# Tuning a nanobody against a HEAT repeat protein

The target is a HEAT repeat domain-containing protein from Bacillales, possibly a single domain of it: MDKVTCIAYLLYKSSKNQDIREKAILLLNGDLSIRDLKKDASIQAHVIIAESLLKKNQIDKDQVQHFAEQFMYLEV

The starting binder is a 125-residue nanobody: AVQLQASGGGFVQPGGSLRLSCAASGFTFSDYNMGWFRQAPGKEREFVSAIMSDGDFTYYADSVKGRFTISRDNSKNTVYLQMNSLRAEDTATYYCAAGDASRGLIRRPRSVQYWGQGTQVTVSS

Predicted starting complex, target first:
């Protein structure tokens, strides 16, 4: 399972806050790394929660793929 | 030194097929997302396809979806692009691209860490 794409999906779902969702899309598209996001105090907790959810392995691969395809063309 | 050696381009009639290969060296191949971009004269370099480091996820530009298939063989350090049902608008230089799997999808040129030299694909009757 691609960890970074999964984290981007979970981060996007974790909040309706526009800044967080834009960061999730930047992560998805390779403009930011997990490490970059953890330096931003406003995002750090959301990333840590997403990593914890990924370790529980309760993620639908089809939903992750659909999310990635939906947002891979979006410029933020 | 990192090298991405793209090959398999050529001249083909509309409706034809070509298979591009990109042999990689200088990094641990299984730790990298791989992809293909293309650039037609006078146009910006554009995303074609990507395959994530473990092969679980593949992505395609809308214009090639259903016609192109990306794959990778980690034992050969090689990524492939099978191009079927080729059209005149597919004419471009095709570039192999690599990005560290600790980052996401290498969809944007600025997200690419390493570029190959490119291989020319020309689709014309």
């Amino acid at each position: 399972m691609d960890k970074v794409t999964c984290i981007a999906y979970l981060l996007y779902k974790s909040s309706k806050n526009q800044d967080i969702r834009e960061k999730a899309i930047l992560l998805l598209n390779g403009d930011l790394s997990i490490r970059d996001l953890k330096k931003d105090a406003s995002i750090q907790a959301h990333v840590i929660i997403a990593e914890s959810l990924l370790k529980k392995n309760q993620i639908d691969k089809d939903q992750v793929q659909h999310f990635a395809e939906q947002f891979m063309y979006l410029e933020v | 030194a990192v090298q991405l050696q793209a090959s398999g381009g050529g001249f083909v009639q509309p409706g034809g097929s070509l298979r591009l290969s990109c042999a990689a060296s200088g990094f641990t191949f299984s730790d990298y997302n791989m992809g293909w971009f293309r650039q037609a004269p006078g146009k910006e370099r554009e995303f074609v396809s990507a395959i994530m480091s473990d092969g679980d996820f593949t992505y395609y530009a809308d214009s090639v979806k259903g016609r192109f298939t990306i794959s990778r063989d980690n034992s050969k350090n090689t990524v492939y692009l099978q191009m079927n049902s080729l059209r005149a608008e597919d004419t471009a230089t095709y570039y192999c691209a690599a990005g560290d799997a600790s980052r996401g999808l290498i969809r944007r040129p600025r997200s690419v860490q390493y570029w190959g030299q490119g291989t020319q694909v020309t689709v014309s009757s």

The site combines the target's helices and loops in three stretches: Met1 to Thr5, Leu27 to Asp31, and Gln65 to Glu75. It offers hydrophobic surface at Leu28, Met72 and Tyr73, and negative charge at Asp2, Asp31, Glu69 and Glu75. The nanobody meets it with its CDR2 and CDR3 loops and some framework residues.

Numbering runs sequentially along each chain, with no antibody scheme. Every structure and binding effect here is a computational prediction rather than a measurement. Each mutant is built on and compared with the working design, the best one so far.

## 1. Y59A

If the binder takes on Y59A, its predicted engagement with the target is impaired. In CDR2, Tyr59 lies against the target's Ala68, Glu69 and Met72. Alanine removes the ring, probably taking useful packing with it, and the mutant cannot be placed confidently on the target.

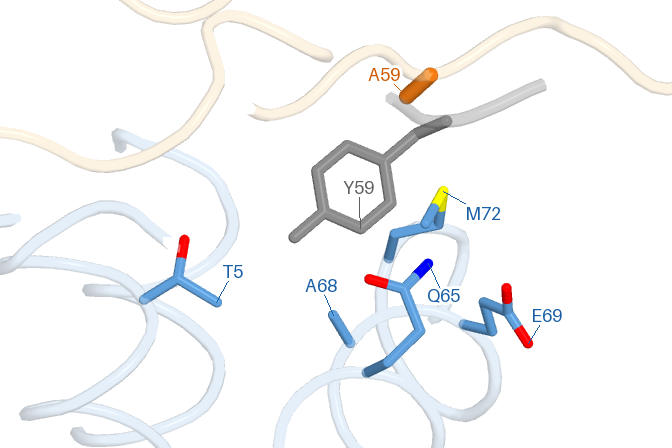
Y59A near target Ala68, Glu69 and Met72, with the old side chain gray, the new one orange and target residues blue. Throughout, dashed lines are the polar contacts of just the one model drawn; the discussion ignores those that don't recur across predictions.

## 2. M52F

The prediction places M52F below the working design. Met52 in CDR2 rests on the target's Asp2. A rigid ring may fit less easily than flexible methionine, though the mutant's modelled position is too uncertain to tell.

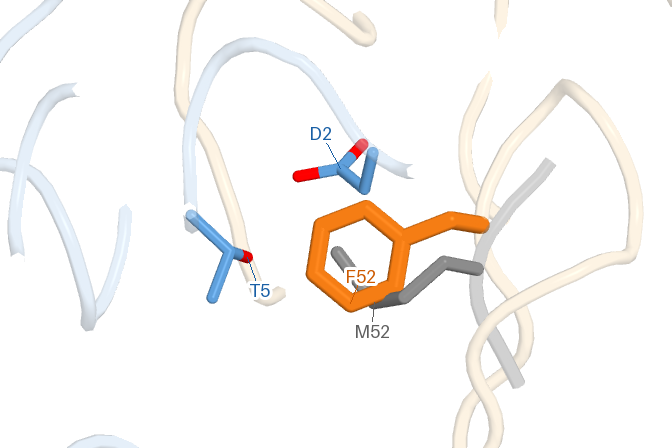
M52F beside target Asp2 and Thr5.

## 3. R107F

It would seem that R107F leaves predicted affinity lower. Arg107 in CDR3 touches the target's Met72 and Tyr73, hydrogen-bonds to the Met72 backbone and forms a salt bridge with Glu75. Phenylalanine yields no reliable complex, perhaps because its bulky ring is hard to accommodate.

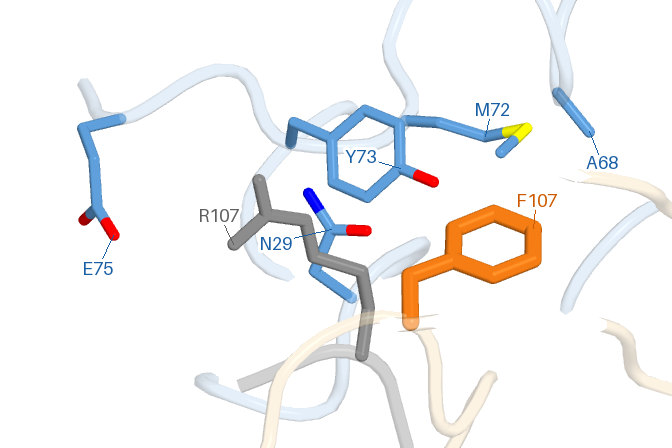
R107F with target Met72, Tyr73 and Glu75.

## 4. G104S

Computed against the working design, G104S is negative for binding. Gly104 in CDR3 just brushes the target's Val4, Leu27, Leu28 and Gly30, and the serine mutant's placement is uncertain. The loop may need glycine's tiny size or its unusual backbone freedom.

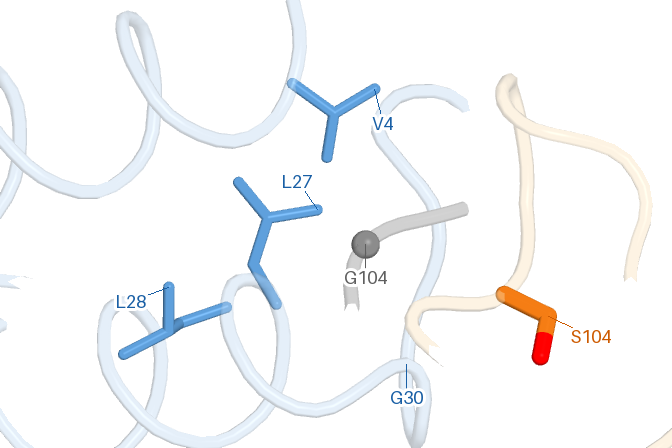
G104S laid onto the earlier design's pose, near target Val4, Leu27, Leu28 and Gly30.

## 5. R107A

R107A is predicted to be strongly affinity-enhancing, and the mutant becomes the working design. Alanine still touches the target's Met72 and Tyr73 but gives up arginine's hydrogen bond and salt bridge. The binder's Tyr60 and Asp62 also lose their backbone hydrogen bonds to Tyr73.

In exchange, binder Phe47 gains packing against target Tyr73, binder Leu105 against target Leu28, and binder Arg108 bonds to the target's Asn29 backbone. A small residue at 107 plausibly lets its neighbours settle into a better fit.

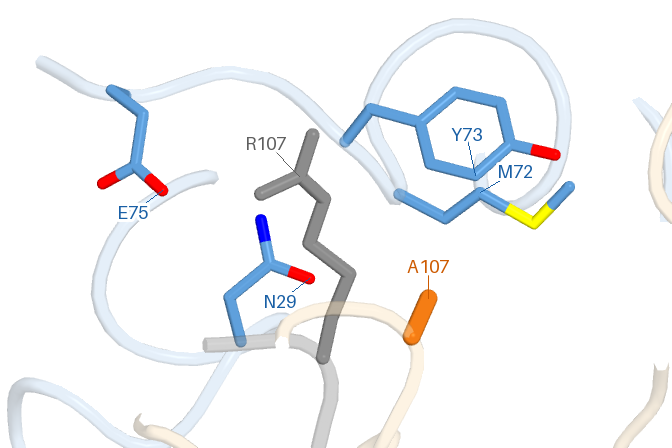
R107A with target Asn29, Met72, Tyr73 and Glu75.

## 6. R103Q

With R103Q, engagement is expected to be severely impaired. Arg103 in CDR3 only grazes the target's Asn29 and Gly30. The glutamine makes a backbone-to-backbone hydrogen bond with Gly30, and binder Asp56 gains a salt bridge to target Lys61. These gains do not explain the drop, though losing a positive charge near an acidic site might.

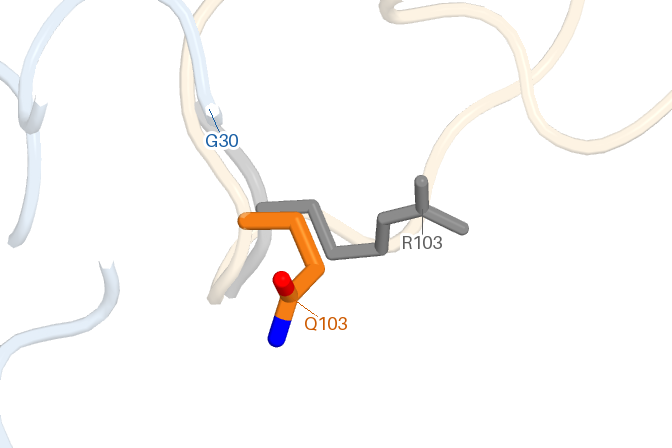
R103Q next to target Gly30.

## 7. L105F

Modelling ranks L105F below the working design. Leu105 in CDR3 pairs its backbone with that of target Leu28 and nestles against Leu28 and Met72. Phenylalanine keeps these contacts, so the cost may lie in how a flat ring fits a space suited to branched leucine.

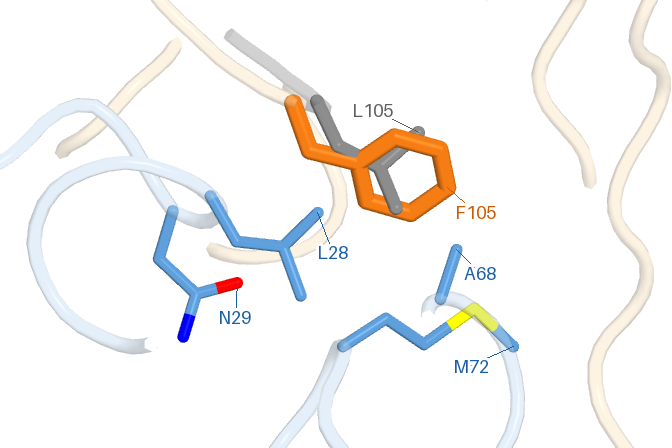
L105F with target Leu28 and Met72.

## 8. R108N

R108N appears to leave computed affinity far lower. Arg108 in CDR3 forms salt bridges with the target's Asp31 and Glu75, bonds to its Asn29 backbone, and lies along Asn29, Tyr73 and Glu75. Short, neutral asparagine presumably cannot tie these stretches together, and no dependable binding geometry emerges.

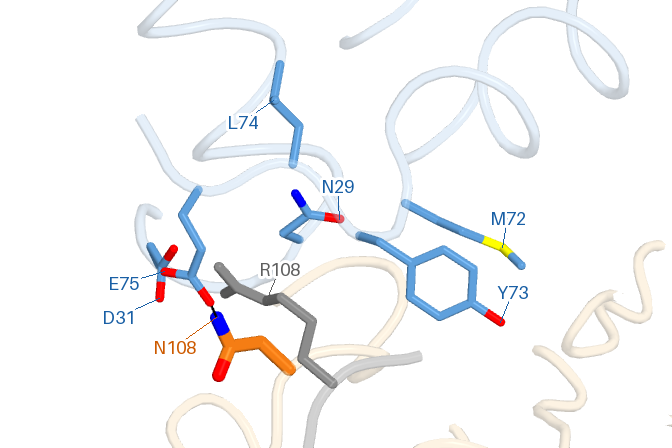
R108N among target Asn29, Asp31, Tyr73 and Glu75.

## 9. R108T

Set against the working design, R108T computes as strongly negative for binding. Threonine also lacks the reach and charge that arginine brings to the target's Asp31 and Glu75, and the complex is again uncertain. Polarity alone seems insufficient here.

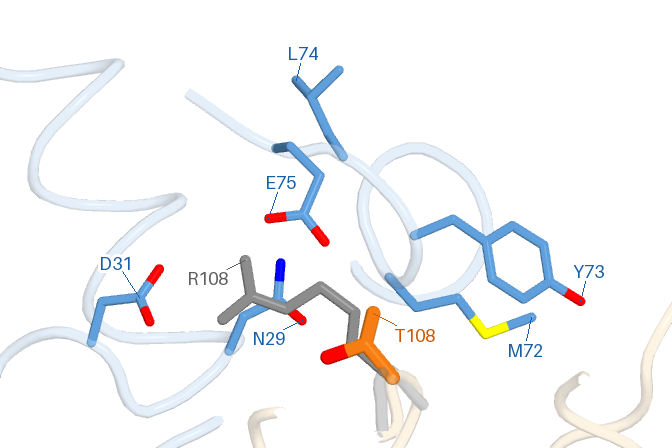
R108T laid onto the earlier design's pose, near target Asn29, Asp31, Tyr73 and Glu75.

## 10. G104K

The prediction marks G104K as sharply affinity-reducing. Where glycine skims the target's Val4, Leu27 and Leu28, lysine brings a long, charged chain to a hydrophobic patch, and the model finds no convincing arrangement. Together with the serine result, this suggests little tolerance for a side chain.

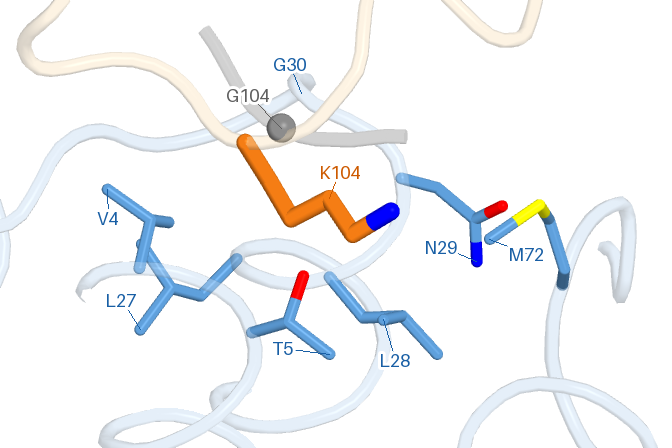
G104K near target Val4, Leu27 and Leu28.

## 11. L105Y

If the binder takes on L105Y, its modelled engagement is greatly impaired. Tyrosine retains leucine's contacts with target Leu28 and Met72, and binder Arg103 gains a bond to the target's Gly30 backbone. However, the binder loses packing from Asp54 to target Met1 and from Tyr59 to target Glu69, along with Arg108's bond to target Asn29. As with phenylalanine, the ring may fit awkwardly, here disturbing distant contacts too.

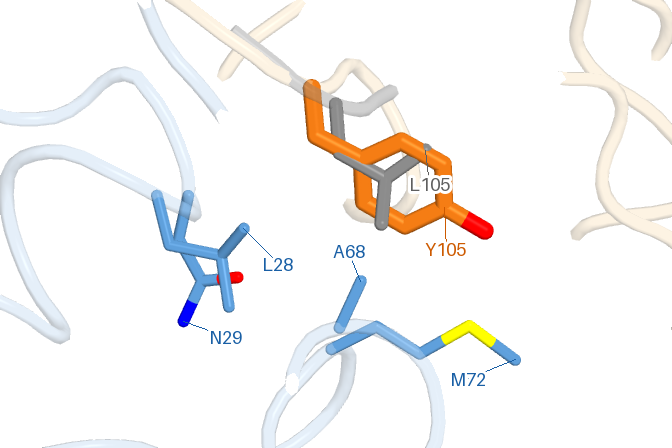
L105Y with target Leu28, Asn29 and Met72.

## 12. R103S

The calculation puts R103S below the working design. Serine, like arginine, makes only glancing contact with the target's Asn29 and Gly30, while binder Asp56 gains a bond to the target's Met1 backbone. The contacts again offer no explanation, but both mutations at 103 remove a positive charge, which may be the common cause.

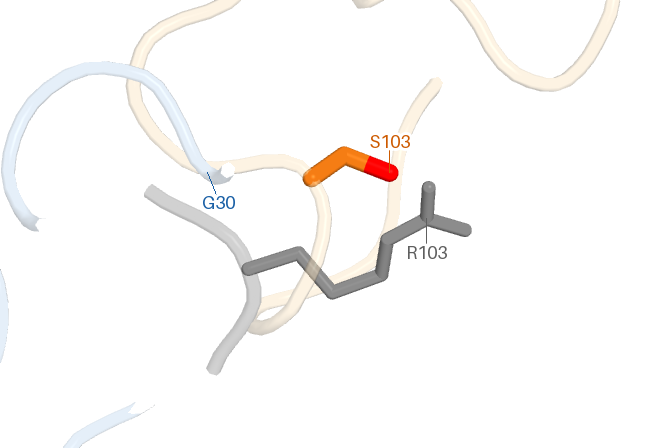
R103S next to target Gly30.

## 13. D56E

It would seem that D56E leaves predicted affinity higher, so it joins R107A in the working design. At this CDR2 position, both aspartate and glutamate scarcely reach the target's Met1 and Lys61. The longer chain might position its charge better, but no new contact accounts for the gain.

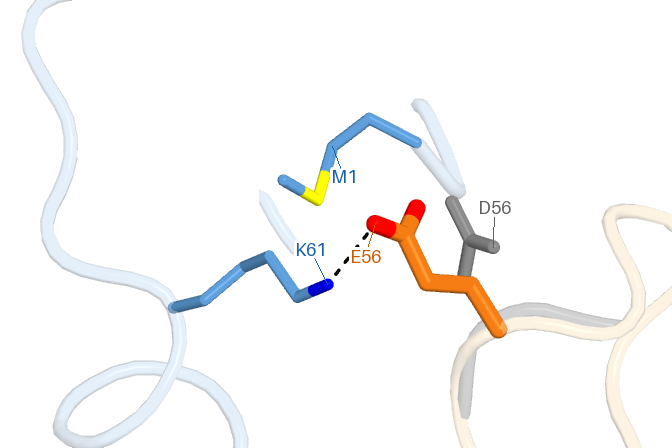
D56E near target Met1 and Lys61.

## 14. Y59F

Computed against the working design, Y59F is about flat for binding, and tyrosine stays. Phenylalanine covers the same target residues: Gln65, Ala68, Glu69 and Met72. Read alongside Y59A, this suggests that the ring does the work and the hydroxyl adds little.

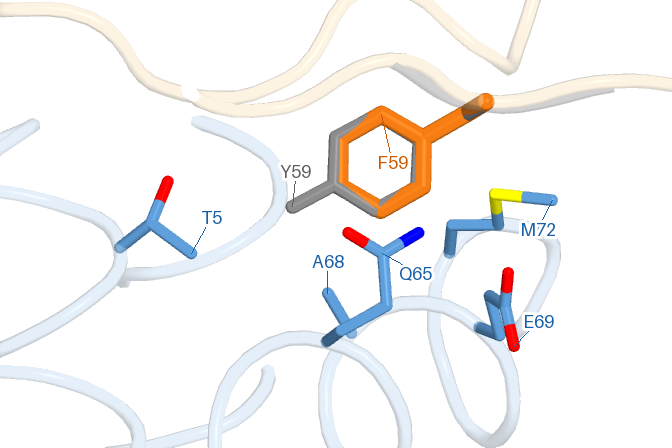
Y59F with target Gln65, Ala68, Glu69 and Met72.

## 15. S111N

S111N is modelled as affinity-reducing. Ser111 in CDR3 hydrogen-bonds to the target's Asn29 backbone. Asparagine keeps that bond and adds one to target Asp31, but binder Arg108 loses its own bond to Asn29. The larger side chain may be making its new contact at its neighbour's expense.

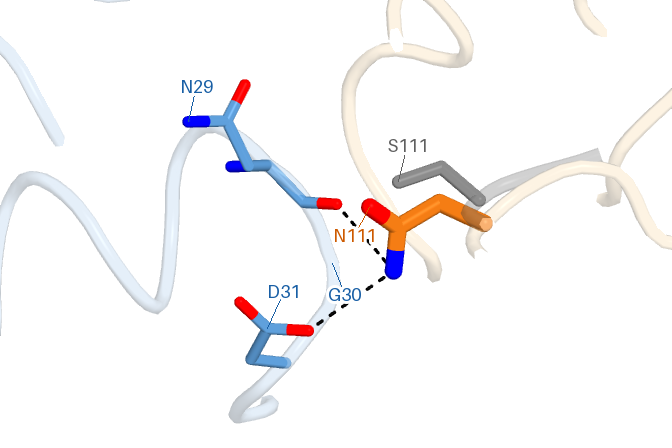
S111N beside target Asn29, Gly30 and Asp31.

## 16. F57S

With F57S, engagement is expected to be enhanced, and the mutation is carried forward. Phe57 in CDR2 spreads across the target's Met1, Asp2, Lys61, Val64 and Gln65, whereas serine only brushes Met1 and Asp2. The lost packing does not explain the improvement. Possibly the large hydrophobic ring is a poor match for this partly polar patch.

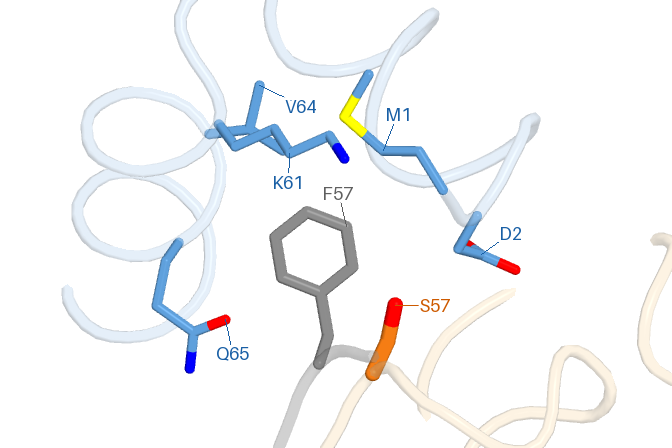
F57S with target Met1, Asp2, Lys61, Val64 and Gln65.

## 17. A107M

The prediction places A107M far below the working design. Alanine touches the target's Met72 and Tyr73, while methionine retains only Met72. The binder also loses Phe47's packing against target Met72, Lys65's salt bridge with target Glu69, and Arg103's backbone bond with target Gly30. As with arginine and phenylalanine, bulk here probably keeps the surrounding interface from seating well.

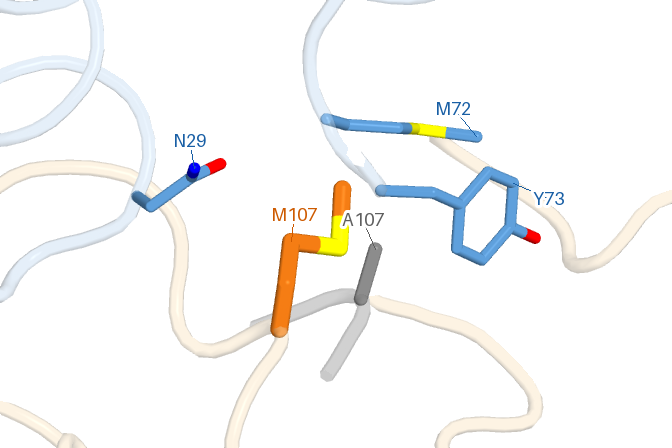
A107M near target Asn29, Met72 and Tyr73.

## The final design

The best design in the series is R107A + D56E + F57S. Its predicted binding is far better than the start's, and its interface is modelled with confidence.

Final sequence: AVQLQASGGGFVQPGGSLRLSCAASGFTFSDYNMGWFRQAPGKEREFVSAIMSDGESTYYADSVKGRFTISRDNSKNTVYLQMNSLRAEDTATYYCAAGDASRGLIARPRSVQYWGQGTQVTVSS

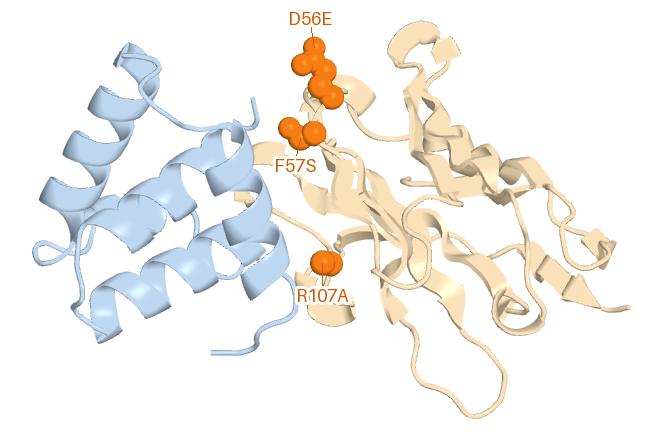
The final complex, with the target pale blue, the binder pale orange and the side chains changed by R107A + D56E + F57S as orange spheres.

## What this target wants from a binder

The predictions favor long, positive side chains facing the target's Asp31 and Glu75. The binder's Arg108 and Arg110 form salt bridges with both, and short, neutral replacements at 108 are very costly. Arginine is also preferred at binder position 103, despite its sparse contacts.

Elsewhere in CDR3, they favor a compact fit: glycine at 104, leucine over an aromatic at 105, serine over asparagine at 111, and alanine at 107, against the target's Met72 and Tyr73. This loop hydrogen-bonds along the target's backbone from Leu28 to Gly30.

In CDR2, they favor an aromatic ring at 59 against the target helix bearing Ala68 and Glu69, methionine over phenylalanine at 52, glutamate over aspartate at 56, and serine over phenylalanine at 57. The framework adds packing from Phe47 and a salt bridge from Lys65, though neither is varied here.

The changes to avoid, by these predictions, are adding bulk at binder positions 104, 105 or 107, removing the charge at 103 or 108, and stripping the ring from 59.